Q: The target is a STAS/SEC14 domain-containing protein from Gammaproteobacteria.

Its sequence is: MMQSKHIHGDREVFLHEDIITARFIGLFNEHGARRITNEIRECVAQMQGKPFAILIDDLQLSGGTPEAYVVLEEYNQWLNTQKLVAKAMVLTSKAHKAIIDKLSPSRLEQNIQYFIDEDSALDWLRSELNRD

The starting minibinder is: MKKKERKRELRELERLLKKLRKQKKIIEAIKKEIEIRMDQSDDEFDPKWDEIYIILNKLLYYLEKKEKKLEKKFRKLLKQ

Here is the predicted structure of the unmutated complex.
Amino acid sequence: MMQSKHIHGDREVFLHEDIITARFIGLFNEHGARRITNEIRECVAQMQGKPFAILIDDLQLSGGTPEAYVVLEEYNQWLNTQKLVAKAMVLTSKAHKAIIDKLSPSRLEQNIQYFIDEDSALDWLRSELNRD
Amino acid sequence: MKKKERKRELRELERLLKKLRKQKKIIEAIKKEIEIRMDQSDDEFDPKWDEIYIILNKLLYYLEKKEKKLEKKFRKLLKQ
Repeated sequence: MMQSKHIHGDREVFLHEDIITARFIGLFNEHGARRITNEIRECVAQMQGKPFAILIDDLQLSGGTPEAYVVLEEYNQWLNTQKLVAKAMVLTSKAHKAIIDKLSPSRLEQNIQYFIDEDSALDWLRSELNRD
Repeated sequence: MKKKERKRELRELERLLKKLRKQKKIIEAIKKEIEIRMDQSDDEFDPKWDEIYIILNKLLYYLEKKEKKLEKKFRKLLKQ
């Protein structure tokens, strides 16, 4: 039985200087997860191999289907081959944190910190990017 | 005849949407209860709640997908 190729989940992704911001909005299926992670890949490509940081805003995230988390783990495997200096997670849901930690073990290699607001996250990312 | 059939179909779609939205609210309430239990736990490794939560996400996704399809059909009939 063929399922419709329906993209579920909304997002905003942009690169400003050396920080990529990605906002996950709503409930994600695999096609929605593919769309946002491909947009992040495009931002990473714009860095031309230079170090960068990522801010992930999950404040409006409802969650993902099991298939969406498979896409996220594949993406995080790839991300670990890139010059990611730091990743700030902006979220308030311990459930969302617990699930992504379990289903994307590749995140354990990443320099991740958790915040409840974007400004604190950005301050930390700037600090990490300027670290010697 | 055509007008009477259209009114019946609109009422049927309205009933289906109402029932579907009630089902969504029940799933959302269960997800919220799981979130509360996970937030209160010192042990982040409770795999049963993780698995149930993700299954509920899949069910909610199917309900949201069907809701959008029914809403589109409803709007289309109103335009006729």

A: All the complexes here are computed models, and the binding outcomes are predictions drawn from them, not measurements.

Q: What does F45V/I54L/E64F do?

A: Predicted binding is weaker, so the start remains the parent sequence. On the binder's second helix, Leu54 keeps isoleucine's contacts with target Pro66, Ile99 and Leu103 and adds Tyr69. Phe64 lies against target His8 and Leu27 but gives up glutamate's hydrogen bond to His8. Loop position 45 makes no lasting contact either way. No single change can be blamed.

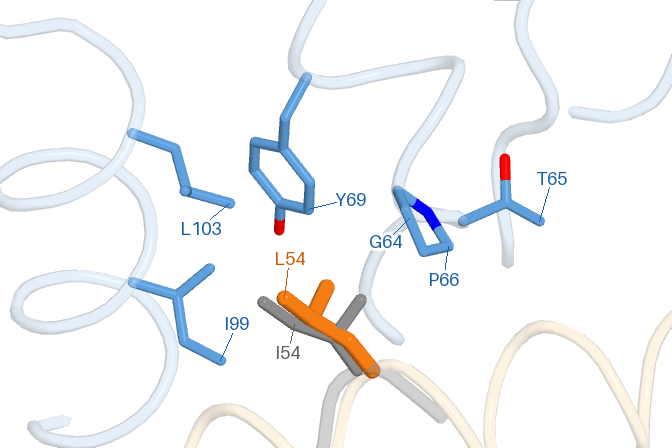
I54L, with the old side chain gray, the new one orange, and target residues including Pro66, Tyr69, Ile99 and Leu103 blue. Throughout, dashed lines are the polar contacts of just the one model drawn; the text counts only contacts that most of the models share.

Q: How about D50I?

A: This mutant is predicted to bind better and becomes the parent sequence. Asp50, on the second helix, touches target Ile99 and forms a salt bridge with Lys102. Isoleucine gives up that bridge but nestles against Ile99, Lys102 and Leu103. This largely nonpolar patch probably suits a branched hydrocarbon better than a carboxylate, which is costly to take out of water.

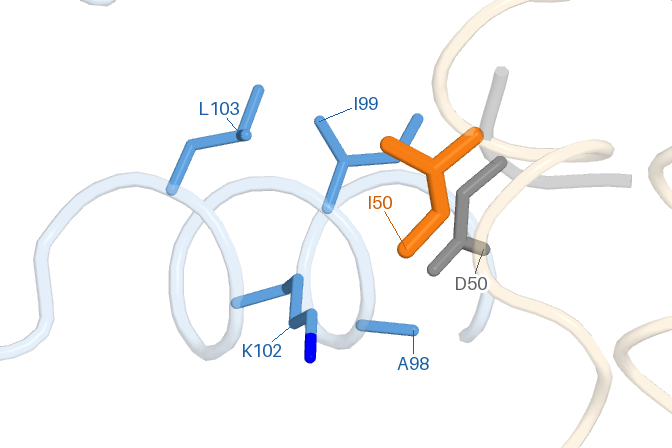
D50I beside target Ala98, Ile99, Lys102 and Leu103.

Q: What happens with N57H/L60M/K68T?

A: It comes out behind in the prediction. All three changes lie on the second helix. His57 keeps asparagine's contacts with target Leu27 and Gly64, adding Gly63 and a hydrogen bond to the Ser62 backbone. Met60 meets target Leu27 more fully, while Thr68 loses a faint contact with His8. Binder Lys31, Glu35 and Asp39 on the first helix all lose contacts, which may outweigh the local gains.

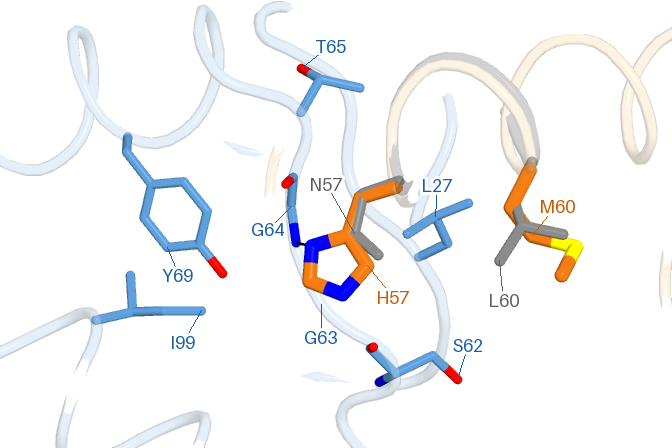
N57H/L60M near target Leu27, Ser62, Gly63 and Gly64.

Q: And F45V/Y61D/E64F?

A: The modelled interaction gets stronger, and all three changes join D50I in the parent sequence. On the second helix, Tyr61 hydrogen-bonds to target Asn29, whereas Asp61 bonds to His6, His8 and Asn29. A compact acceptor plausibly suits that polar cluster. Val45 now reaches target Ala98, and Phe64 replaces a hydrogen bond to target His8 with ring contact. Since F45V and E64F also appear in the weaker first mutant, Y61D is a likely contributor, but it is not isolated.

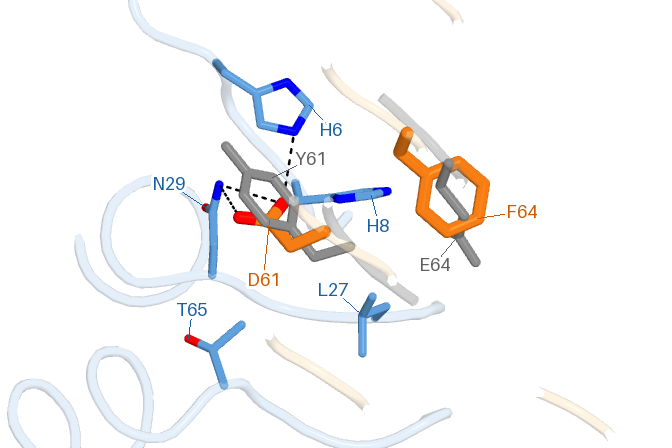
Y61D/E64F with target His6, His8, Leu27, Asn29 and Thr65.

Q: How does D42A/P47D/I54L fare?

A: Predicted binding is about the same, so the parent sequence stays. Early in the second helix, Asp47 forms a salt bridge with target Lys102, which proline only grazes. Leu54 meets the same target residues as isoleucine, and loop position 42 stays at the fringe of target Lys94. The added bridge brings no evident benefit in this combination.

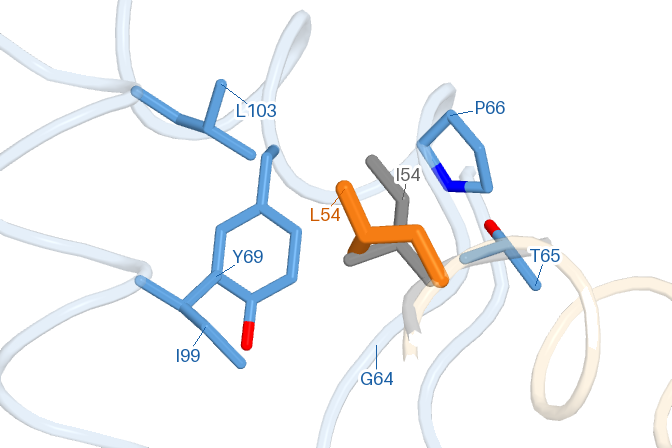
I54L among target Pro66, Tyr69, Ile99 and Leu103.

Q: What about E35R/E44A/I54R?

A: It is predicted to bind far worse. No reliable bound arrangement emerges, so the new contacts cannot be described. In the parent sequence, Ile54 sits among target Pro66, Tyr69 and Leu103, first-helix Glu35 touches target Ala95, and loop residue Glu44 has no regular partner. A long, charged arginine in the nonpolar site around binder position 54 is a plausible cause, though the other changes may contribute.

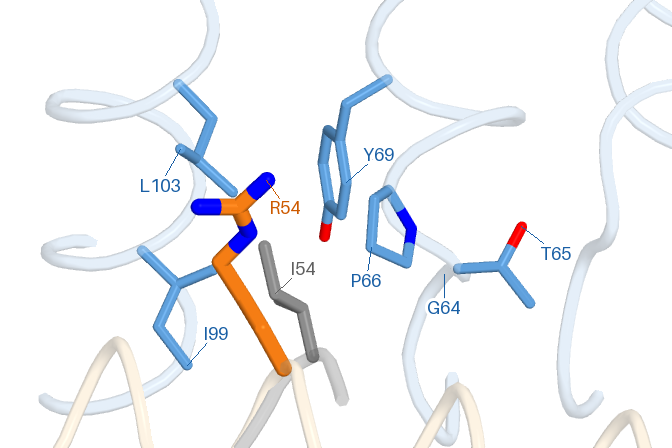
I54R with target Pro66, Tyr69, Ile99 and Leu103.

Q: What comes of K31S/E44W/K58Q?

A: Predicted binding is much weaker. On the first helix, the short Ser31 loses lysine's hydrogen bond to the target's Ser62 backbone. On the second, Gln58 still touches target Pro66, but a neutral hydrogen bond replaces the salt bridge to Glu67. Trp44 finds no consistent partner. Losing the lysines' interactions probably matters, though their shares cannot be separated.

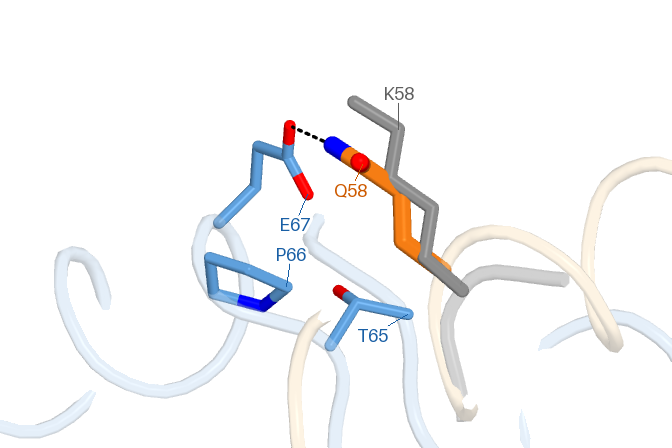
K58Q next to target Thr65, Pro66 and Glu67.

Q: And K31E/L60A/F64W?

A: The modelled interaction gets weaker. Glu31 also loses the bond to target Ser62, as expected if a donor is needed there. Trp64 contacts target His6, Ile7 and His8 but leaves Leu27, and binder Asp61 loses its bond to His6. Ala60, like leucine, only skims target Leu27. Either lost bond could help explain the result.

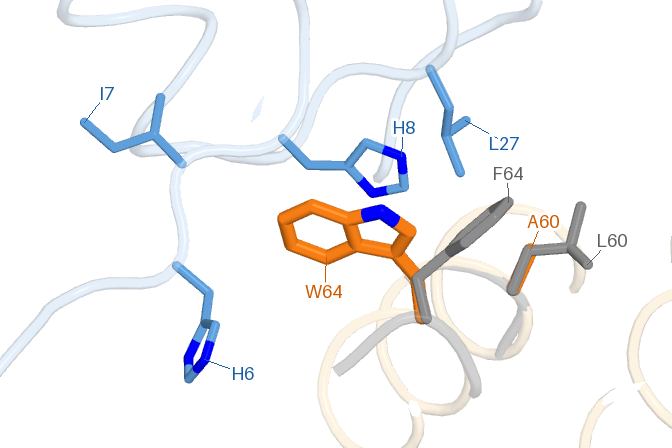
F64W/L60A alongside target His6, Ile7, His8 and Leu27.

Q: What does V45F do?

A: It comes out about level in the prediction, and Val45 stays. Restoring phenylalanine to the loop removes the contact with target Ala98, along with the backbone hydrogen bond from binder Ser41 to target Lys94. Because this change comes alone, it suggests that neither interaction contributes much.

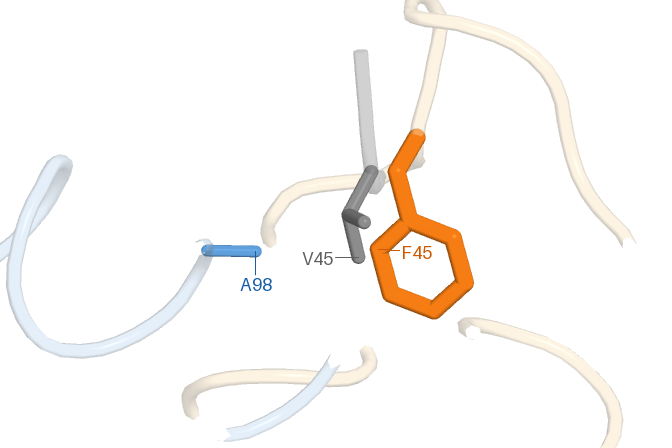
V45F near target Ala98.

Q: How about D39W/I50F/K68R?

A: These changes are predicted to weaken binding greatly. On the first helix, Trp39 leans on target Lys94 but loses aspartate's hydrogen bonds to the Lys94 and Ala95 backbone. Phe50 keeps target Ile99 and Lys102 and gains Ala98, yet both it and binder Ile54 lose target Leu103. Binder Tyr53 also loses its bond to target Ser62, while Arg68 stays peripheral. Shape may matter as well as hydrophobicity at position 50, though D39W could equally be responsible.

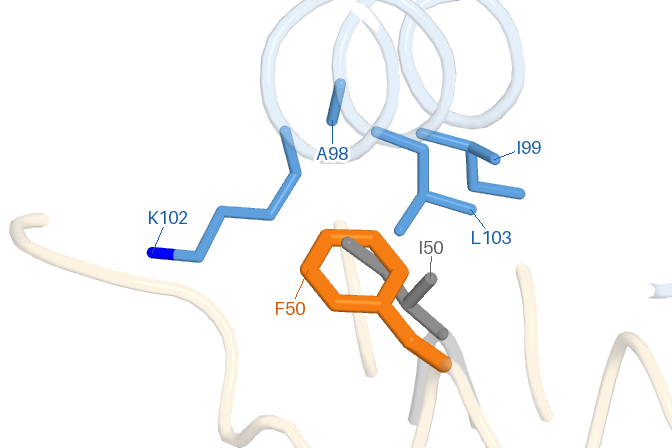
I50F beside target Ala98, Ile99, Lys102 and Leu103.

Q: What happens with E35L?

A: Predicted binding is essentially unchanged, so Glu35 stays. Leucine touches target His96 instead of Ala95. Binder Asp39 and Asp43 gain hydrogen bonds to target Ser93 and Lys94, respectively, while binder Ile54, Asp61 and Phe64 lose some contact. The gains and losses may cancel.

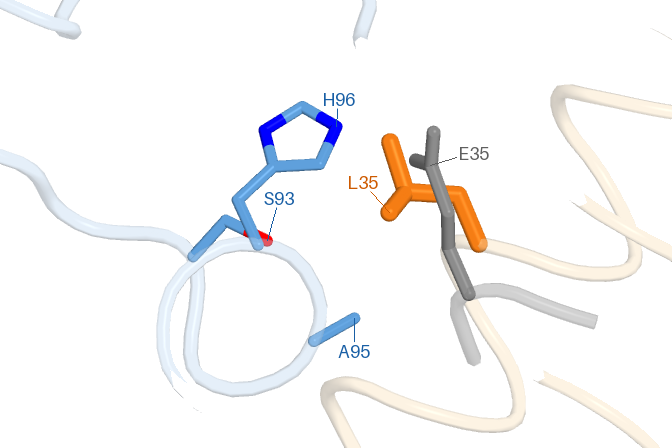
E35L with target Ser93, Ala95 and His96.

Q: And V45T/K58E/F64L?

A: This mutant is predicted to bind worse. Glu58 keeps the contact with target Pro66 but puts a negative charge beside Glu67, where lysine forms a salt bridge. Leu64 holds target His8 without reaching Leu27, and Thr45 only brushes target Ala98. Charge repulsion is a reasonable explanation, although it is not isolated here.

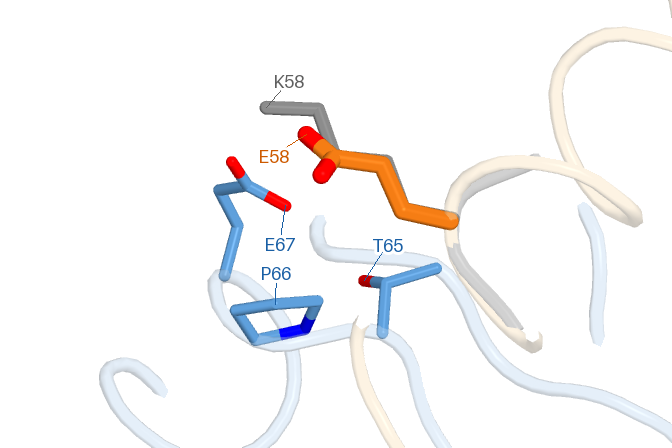
K58E next to target Thr65, Pro66 and Glu67.

Q: What does K72N do?

A: The prediction hardly moves, and the parent sequence stays. Position 72 lies farther along the binder's second helix, where neither lysine nor asparagine keeps contact with the target.

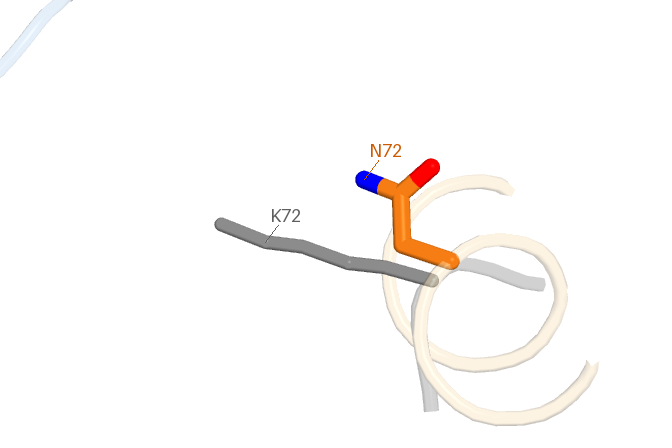
K72N, with no target residue close enough to draw.

Q: And K69D?

A: It is predicted to bind about equally well and is not carried forward. Neither side chain at this second-helix position engages the target, which probably explains why reversing the charge is tolerated.

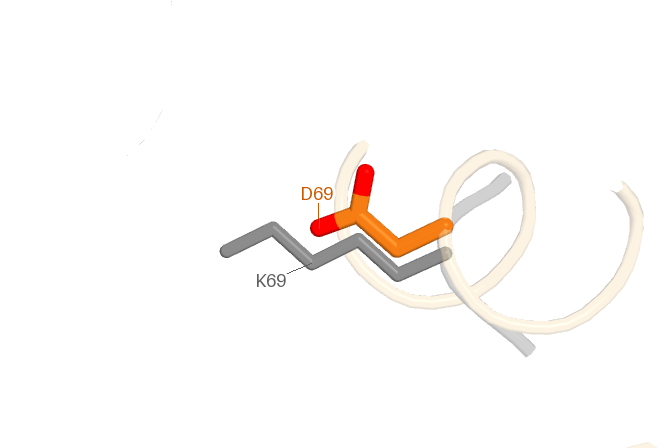
K69D, with no target residue near enough to appear.

Q: How does I50N/K58R/L60Y fare?

A: It comes out far behind in the prediction. Asn50 retains target Ile99 but loses Lys102 and Leu103. Arg58 preserves the salt bridge to target Glu67, and Tyr60 gains contact with target His8 and Leu27, while binder Asp61 loses its bond to His6. A penalty for a polar residue at position 50 would agree with D50I, though the bulkier residues at 58 and 60 may also cost something.

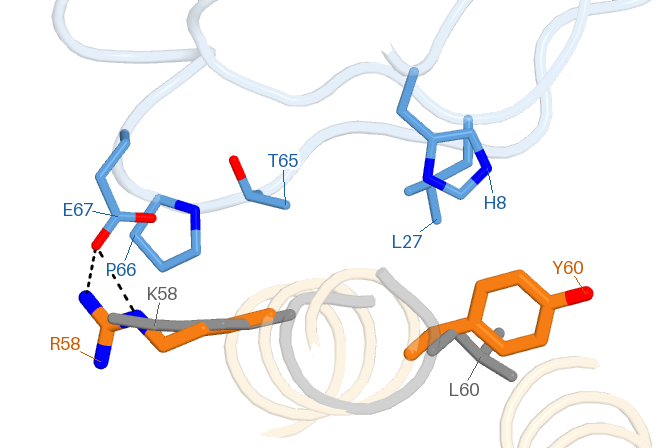
K58R/L60Y with target His8, Leu27, Thr65, Pro66 and Glu67.

Q: What about D39M/Y53Q/K68N?

A: The modelled interaction gets much weaker. Tyr53, on the second helix, rests against target His96 and Ile99 and hydrogen-bonds to His96 and the Ser62 backbone. Gln53 keeps only the Ile99 contact. Met39 touches target Lys94 and Ala95 without aspartate's hydrogen bonds, and Asn68 remains marginal. Glutamine seems unable to span the site as tyrosine does, but the loss at binder position 39 may matter too.

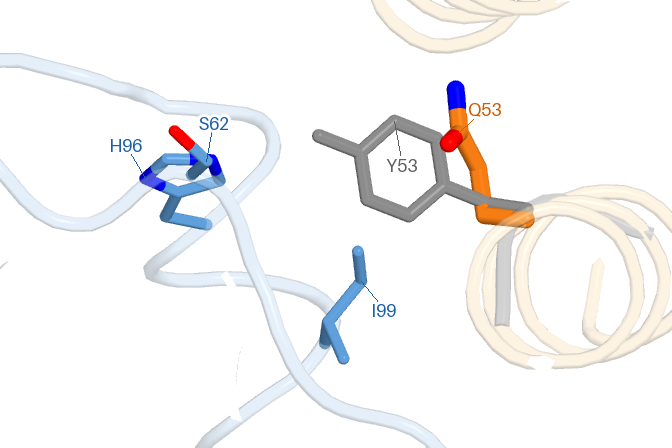
Y53Q beside target Ser62, His96 and Ile99.

Q: What comes of S41G/P47F/L60V?

A: These changes are predicted to weaken binding. Gly41 loses the loop's backbone bond to target Lys94. Phe47 and Val60 make fuller contact with target Lys102 and Leu27, respectively, while binder Phe64 loses Leu27. Both losses also occur in mutants with unchanged predictions, so the contacts do not clearly explain this result.

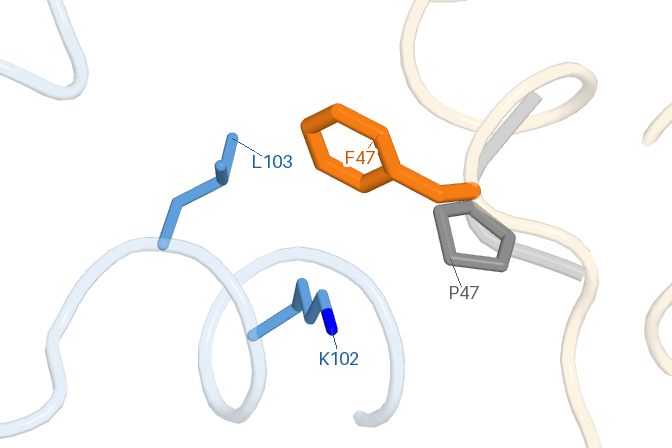
P47F near target Lys102 and Leu103.

Q: Which sequence is best overall?

A: The parent sequence carrying F45V/D50I/Y61D/E64F is predicted to bind far better than the start, with a confidently modelled interface.

Its sequence is: MKKKERKRELRELERLLKKLRKQKKIIEAIKKEIEIRMDQSDDEVDPKWIEIYIILNKLLDYLFKKEKKLEKKFRKLLKQ

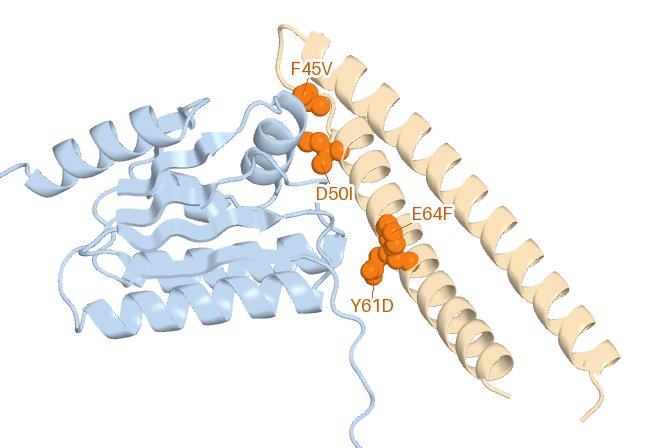
The final complex, with the target pale blue, the binder pale orange and the F45V/D50I/Y61D/E64F side chains as orange spheres.

Q: What does this target want from a binder?

A: The predictions favor a second helix that matches nonpolar and polar patches in turn. Binder Ile50 and Ile54 supply branched hydrocarbons to the surface formed by target Pro66, Tyr69, Ile99 and Leu103, with Ile50 the only gain traced to a single change. Tyr53 offers a ring and hydroxyl that link target His96 and Ser62, and Asn57 hydrogen-bonds to the target's Gly64 backbone. Farther along, the favored pattern is a positive charge at 58 facing target Glu67, a small acceptor at 61 for target His6, His8 and Asn29, and phenylalanine at 64 against His8 and Leu27. On the first helix, Lys31 and Asp39 add hydrogen bonds to the target's backbone.

The predictions argue against polar or charged residues at binder positions 50 and 54, an aromatic ring at 50, a neutral or negative residue at 58, and removing the hydrogen bonds at 31, 39 or 53, although most of that evidence comes from combined changes. Single changes at 35, 45, 69 and 72 make little predicted difference.